# A nanobody against a ketopantoate reductase family protein

A surface that mixes charged and nonpolar groups poses a double problem: a binder must cover the hydrocarbon closely while giving partners to the polar groups it takes out of water. The target here, a ketopantoate reductase family protein from Coriobacteriia, presents such a surface across its helices and loops. Every structure and binding outcome below is computed, and none is measured.

Target sequence: MARAGISHAIEADIRRRQWIKFMLNVGLNQTCMVFGGTYGSIVAPGEQNRCFIAAMREAIAVARAEGVDLDEDDLLQMVSMVESLDPAGMPSMAQDRINRKRSEVDQFAGTVIRLADRHGILVPQNRYLYSRVAQIEAAYMDELDEGLRWE

Starting nanobody: QVKLEESGGGSVQAGGSLRLSCAASGHIAVILEAGWFRQVPGKEREGVARINAVTGRTWYADSVRDRFTISQDNAKNTVYLQMNSLKLEDTAIYYCTLLAVLMSGPRLRYLVWGQGTQVTVSS

The predicted pose of the binder on its target:
Amino acid sequence: MARAGISHAIEADIRRRQWIKFMLNVGLNQTCMVFGGTYGSIVAPGEQNRCFIAAMREAIAVARAEGVDLDEDDLLQMVSMVESLDPAGMPSMAQDRINRKRSEVDQFAGTVIRLADRHGILVPQNRYLYSRVAQIEAAYMDELDEGLRWE
Amino acid sequence: QVKLEESGGGSVQAGGSLRLSCAASGHIAVILEAGWFRQVPGKEREGVARINAVTGRTWYADSVRDRFTISQDNAKNTVYLQMNSLKLEDTAIYYCTLLAVLMSGPRLRYLVWGQGTQVTVSS
Repeated sequence: MARAGISHAIEADIRRRQWIKFMLNVGLNQTCMVFGGTYGSIVAPGEQNRCFIAAMREAIAVARAEGVDLDEDDLLQMVSMVESLDPAGMPSMAQDRINRKRSEVDQFAGTVIRLADRHGILVPQNRYLYSRVAQIEAAYMDELDEGLRWE
Repeated sequence: QVKLEESGGGSVQAGGSLRLSCAASGHIAVILEAGWFRQVPGKEREGVARINAVTGRTWYADSVRDRFTISQDNAKNTVYLQMNSLKLEDTAIYYCTLLAVLMSGPRLRYLVWGQGTQVTVSS
């Protein structure tokens, strides 16, 4: 058994699991921040749920273009996991909004957009989420009188 | 790339009015904030007016309060500075600034500066 073959398989599995986590964060964190939602509200039927699902599907498309074989079953597994969480709970970006902190939107939607541009993939849901998060952050930076000093 | 084009500057008598415009070109998703700065040669640049495009909150330097009004037209990606009751000390180069979310690029939140437009107030 070649050591290079085993190492490659281990790296591919780690990369795949990292991409599933990224997919979840892209959908869950950003949508909850934008809608002021919780684990409960994001899985309930409606606009918030549609945004959550669409944002994750865009991450799947980008992952596949990057050579990572994510699919709808991975998405559904993450939805089921979120359904099992405390319905009143909030992910980190929703907490960032409450605490008036700069979020990780550049690492999430920013990354999706950058990779999508490289591959010619349309990611309208993540573009919407990026802009809305930037607007939310700009609003509370105004309250801190820190606008126009962004570099 | 996003570029800012200032217009509306020029010469005016004290007590007169001018309206500066700052039009952004390029692929902009949203404008977050906009502002005007001015500089007299040999002096430090000073803030004149600022508007938060999300909240509509404005800020004005004390020297221009109640004489200048900042506004914007998001549909045209344009910011305006209405300057009324102009004084000799308002003579300066006026610079537009814009904090925006771009449609693409390595950095999606970008602060852009204009090239400046001269305002000269005479007695």

Numbering is sequential along each chain and follows no antibody scheme. All changes are to the binder, and each candidate is compared with the parent, the best design so far.

## L32Y

Binder L32, in CDR1, rests against helical target residues A134, Q135 and A138. With L32Y, the predicted association is strongly disfavored relative to the parent. No reliable pose emerges, perhaps because a rigid phenol ring fits poorly against this helix.

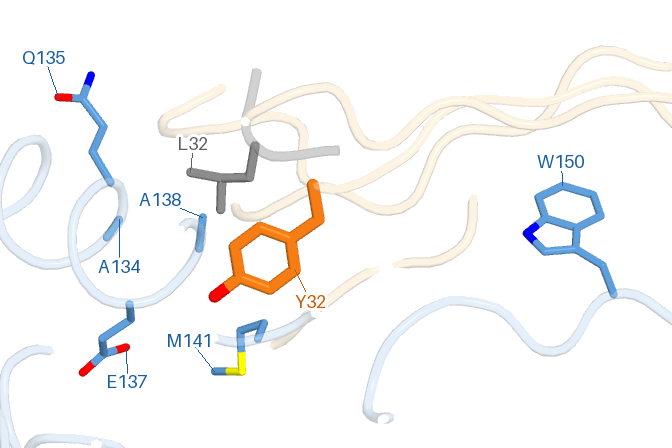
L32Y near target A134, Q135 and A138, with the old side chain gray, the new one orange and target residues blue. Dashes in these pictures mark polar contacts in a single prediction; some don't hold up in repeat predictions, and the text doesn't count them.

## M103R

Binder M103, in CDR3, hydrogen-bonds through its backbone to target R127. The M103R variant's modelled interaction keeps about the strength of the parent, which stays. Arginine makes the same bond, suggesting that the side chain matters little. Elsewhere, binder R57 loses its salt bridge to target D142.

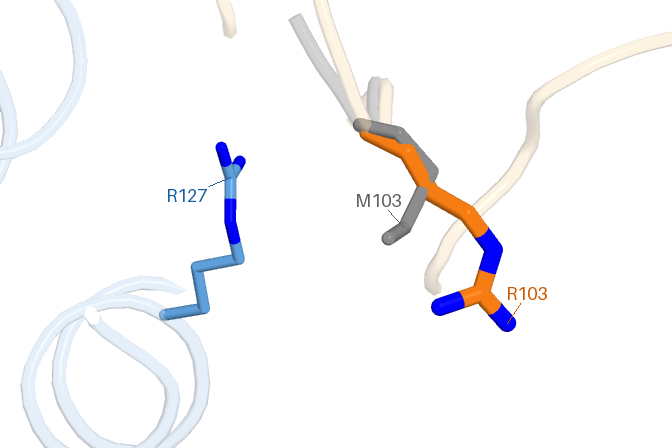
M103R beside target R127.

## R109T

Binder R109, in CDR3, forms salt bridges with target D106 and E137, hydrogen-bonds to Y130 and lies against Y130 and A134, near the like-charged R102. R109T versus the parent: weaker predicted binding. Threonine keeps only the hydrogen bond, apparently lacking the reach and charge to serve the carboxylates.

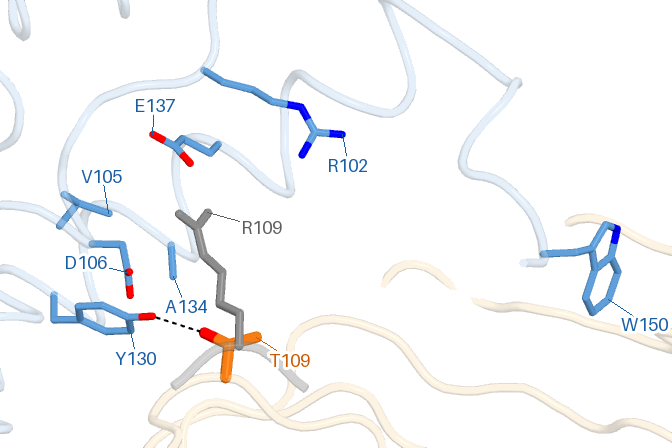
R109T among target D106, Y130 and E137.

## A29P/R57K/S104P/L108I

Binder A29 (CDR1) grazes target S131, and R57 (CDR2) forms a salt bridge and hydrogen bond with target D142. In CDR3, S104 brushes target D117, and L108 covers target I113 and Y130. With all four changes, binding is expected to fall far below the parent's. The complex cannot be modelled confidently. Two prolines may distort the loops, but no change is isolated.

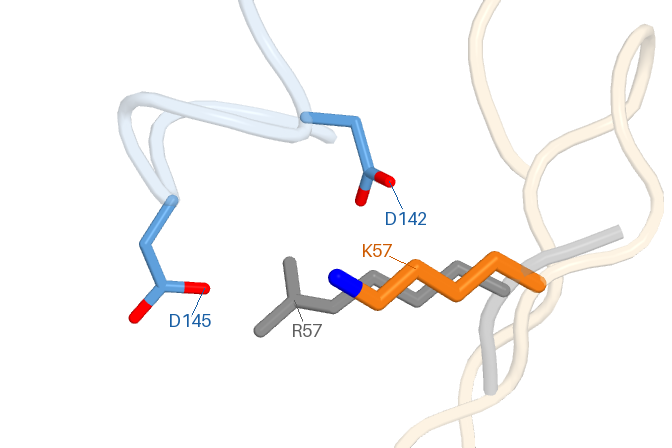
R57K near target D142 and D145, overlaid on the parent's pose.

## A34I/N52F/S104R/L108K

Binder A34 (CDR1) skims target L148, and N52 (CDR2) hydrogen-bonds to the backbone of target A138. Binder S104 and L108 contact the target as before. Together, these changes badly hurt predicted binding, and no dependable pose results. Phenylalanine cannot supply asparagine's hydrogen bond, and lysine brings charge to a nonpolar patch, though any of the four could be responsible.

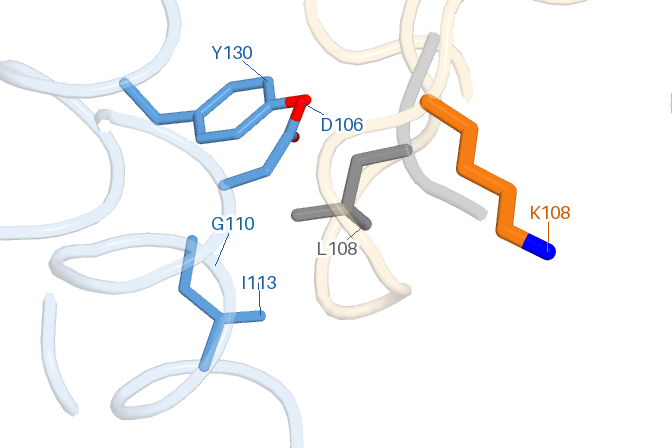
L108K near target I113 and Y130, overlaid on the parent's pose.

## V30M

Binder V30, in CDR1, touches target S131 and Q135. The V30M variant's computed affinity appears lower than the parent's. Methionine meets the same residues, and binder F37 and R50 even gain contacts with target L148 and D142, respectively. The contacts leave the decline unexplained.

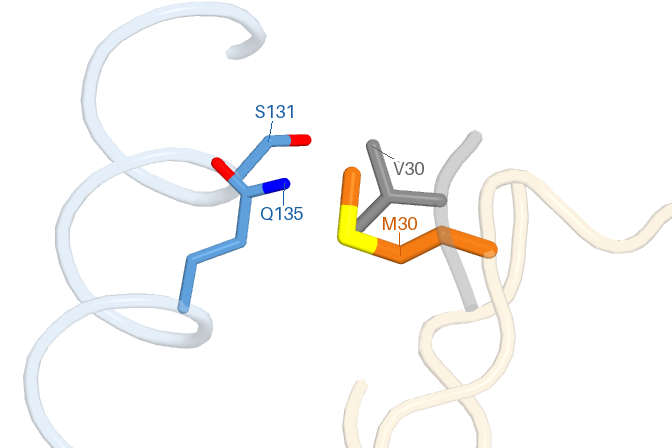
V30M beside target S131 and Q135.

## R57K

Binder R57 engages both the carboxylate and the backbone of target D142. With R57K alone, the predicted association is on par with the parent, which is retained. Lysine scarcely reaches that aspartate, and binder T55 loses its hydrogen bond to it. These polar contacts may be worth little more than the contacts with water they replace.

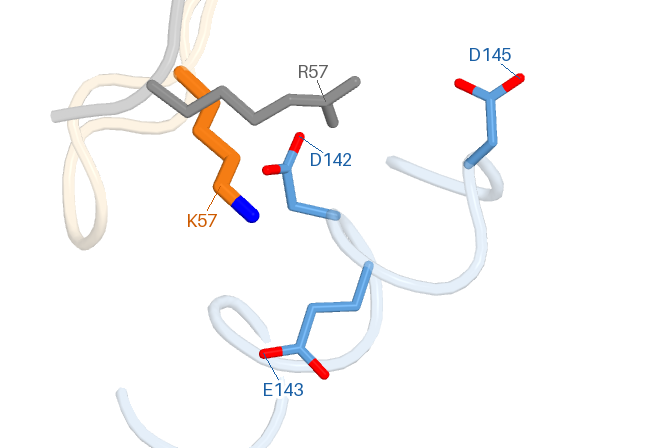
R57K near target D142, E143 and D145.

## L32Y/E33M/R57Q/L108F

Binder E33, in CDR1, lies against target L148 and hydrogen-bonds to its backbone. Binder L32, R57 and L108 meet the target around A138, D142 and Y130, respectively. This variant's modelled interaction loses much strength against the parent, with no trustworthy pose. L32Y does as much alone, so the other changes cannot be judged.

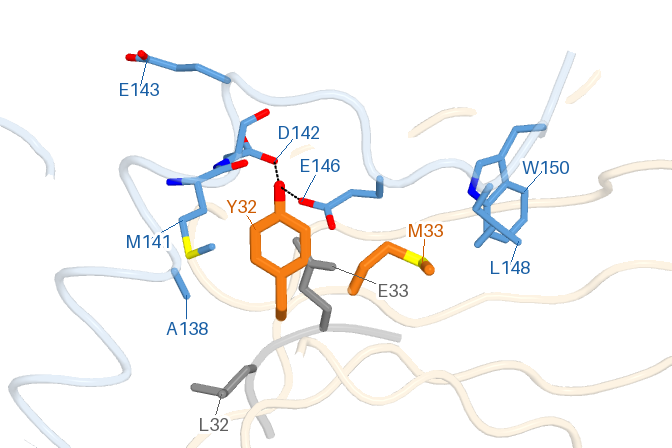
L32Y and E33M near target A138, D142 and L148.

## E33G

Binder E33 holds target L148 while placing a carboxylate near an acid-rich stretch of the target. E33G versus the parent: stronger predicted binding, making this the new parent.

Glycine only grazes target L144, and the pose shifts. Binder R50 gains a salt bridge to target D142, and V54 settles on target A138 and A139, while binder N52, T55 and R57 lose contacts with that aspartate. Removing bulk and negative charge plausibly permits a better overall fit.

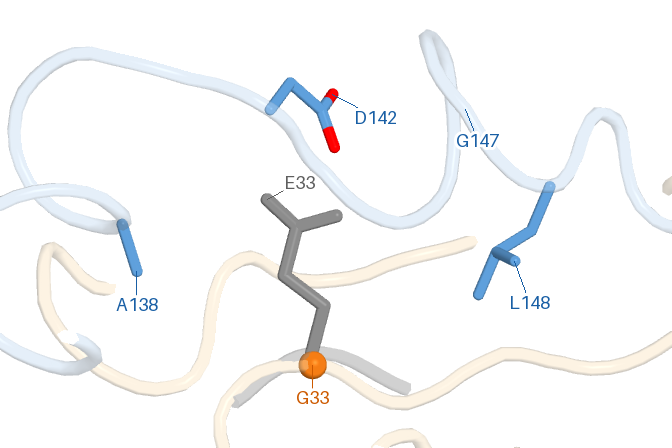
E33G near target A138, D142 and L148.

## R109D

Binder R109 now pairs with target E143 as well as D106 and E137, and still engages Y130. Once R109D is introduced, binding is expected to drop sharply relative to the parent. Aspartate hardly touches target Y130, the pose moves, and binder R50 loses its salt bridge. Threonine merely removes the attraction, whereas aspartate probably adds repulsion.

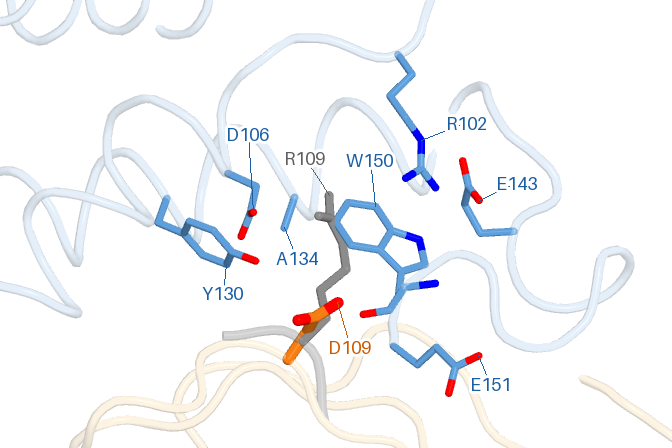
R109D near target D106, Y130 and E143.

## A34G/L99A/A100V/M103R

Binder A34 brushes target L144. In CDR3, L99 presses on target E143 and L144, A100 has no lasting contact, and M103 bonds through its backbone to target R127. This combination helps predicted binding and becomes the parent.

Binder A99 still meets target E143, G34 and R103 keep their predecessors' contacts, and V100 makes no stable ones. Binder R109 gains packing on target R102, while binder V54, G105 and P106 each lose a contact. Smaller side chains may accommodate the target better, but the credit belongs to the group.

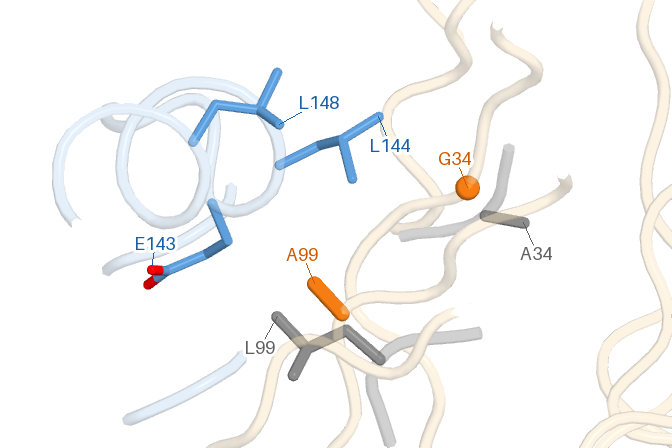
L99A and A34G near target E143, L144 and L148.

## S104P

Binder S104 makes only glancing contact with target D117. The S104P variant's computed affinity seems far lower than the parent's, and no credible pose forms. Proline removes a backbone NH and restricts rotation, which could misshape CDR3 beside its bond to target R127. This may also explain the earlier candidate containing S104P.

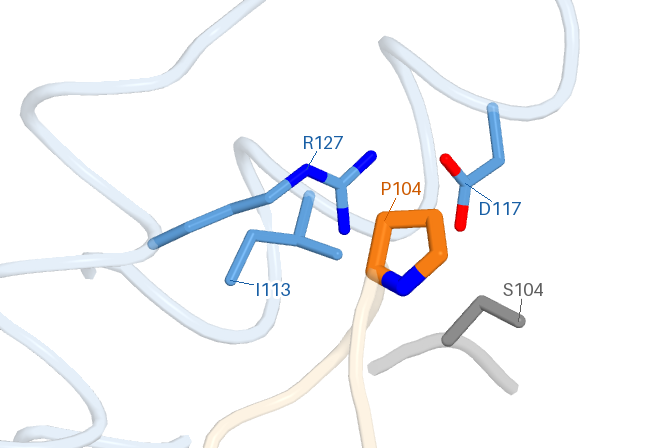
S104P near target D117 and R127, overlaid on the parent's pose.

## Y110T

Binder Y110, in CDR3, has no persistent target contact. With Y110T, the predicted association is favored over the parent, and the change is carried forward.

Threonine has no steady contact either, so the effect is presumably indirect. Binder framework residue F37 gains target R149 and W150. Binder R50 gives up its salt bridge to target D142 and packs on D145, while binder T97 leaves target L144.

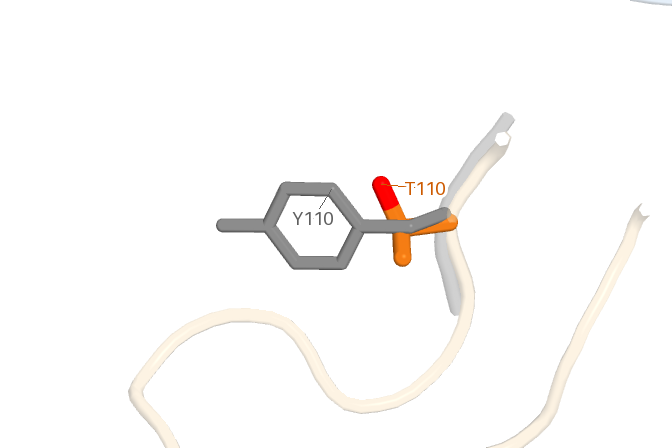
Y110T, with no target residue close enough to draw.

## L32Y

In the current parent, binder L32 touches target E143 in addition to A134, Q135 and A138. The L32Y variant's modelled interaction loses much of the parent's strength. Tyrosine keeps only target A138 and picks up L144, while binder F37, R50 and N52 lose contacts. The ring again seems too bulky.

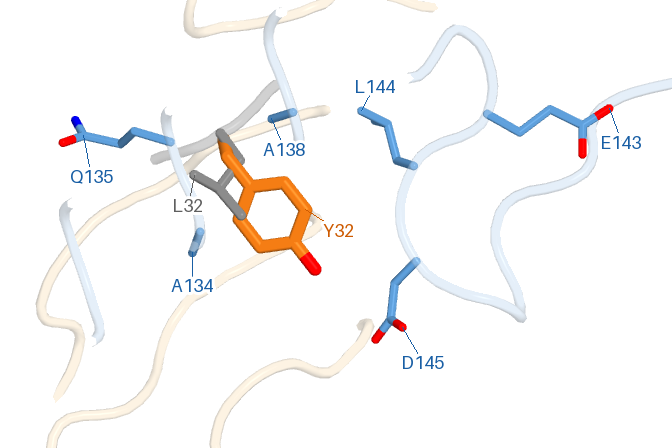
L32Y among target A134, Q135, A138 and L144.

## R50P

Binder R50, in CDR2, lies along target L144, D145 and W150 and forms a salt bridge with D145. R50P versus the parent: much weaker predicted binding. Proline retains only target W150, and binder L32, F37 and N52 also lose contacts. Both the missing charge pair and backbone strain could contribute.

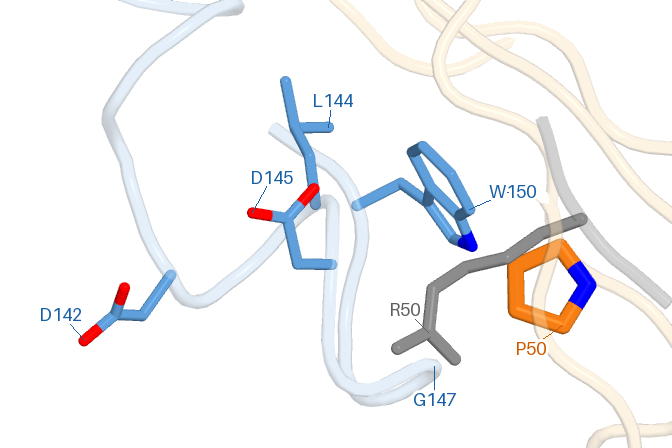
R50P near target L144, D145 and W150.

## G33Y/G34A/A99L/R103Y

Binder G33 and G34 skim target L144, A99 meets target E143 and L144, and R103 bonds through its backbone to target R127. With these changes, binding is expected to decrease relative to the parent.

Binder Y33 hydrogen-bonds to the backbone of target A138 and D142, and Y103 adds packing on target R127. However, binder A34 and L99 have no stable contacts, and L32, F37 and R50 each lose one. Added bulk may displace the target, though no single change can be blamed.

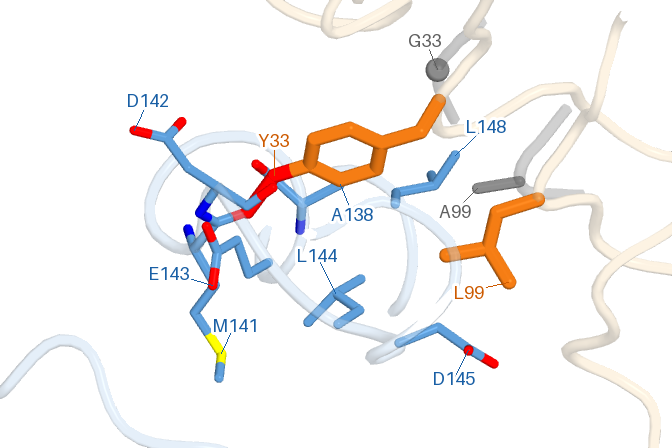
G33Y and A99L near target D142, L144 and L148.

## What the target asks of a binder

The best design carries E33G/A34G/L99A/A100V/M103R/Y110T. It has a confidently modelled interface and is predicted to bind far better than the start.

Final nanobody: QVKLEESGGGSVQAGGSLRLSCAASGHIAVILGGGWFRQVPGKEREGVARINAVTGRTWYADSVRDRFTISQDNAKNTVYLQMNSLKLEDTAIYYCTLAVVLRSGPRLRTLVWGQGTQVTVSS

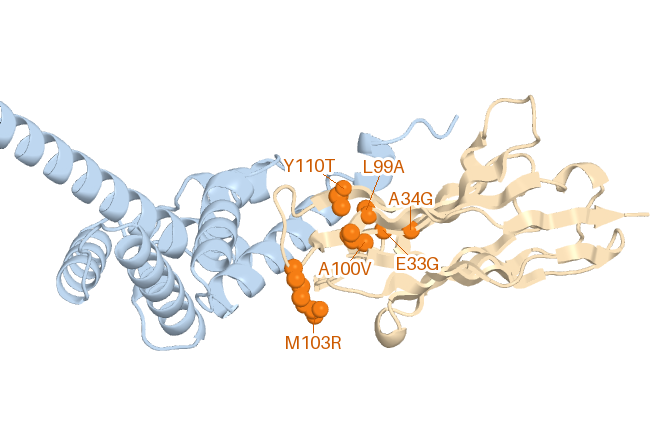
The final complex, with the target pale blue, the binder pale orange and changed side chains as orange spheres.

The predictions favor long, positive side chains facing the target's acids: binder R109 against D106, E137 and E143, and binder R50 against D145. Along the target helix bearing Q135, they favor compact aliphatic residues, with valine at binder position 30 and leucine at 32.

The model also places binder V101 and L108 on target Y130, framework F37 and W59 of CDR2 on target W150, and binder N52 in hydrogen bonds with target A138 and D142. None of these is tested alone.

Glycine is favored at binder position 33 and threonine at 110, while small residues at 34 and 99 have support only from grouped changes. Positions 57 and 103 tolerate the single substitutions tried. The predictions argue against tyrosine at 32, methionine at 30, proline at 50 or 104, and loss or reversal of the charge at 109.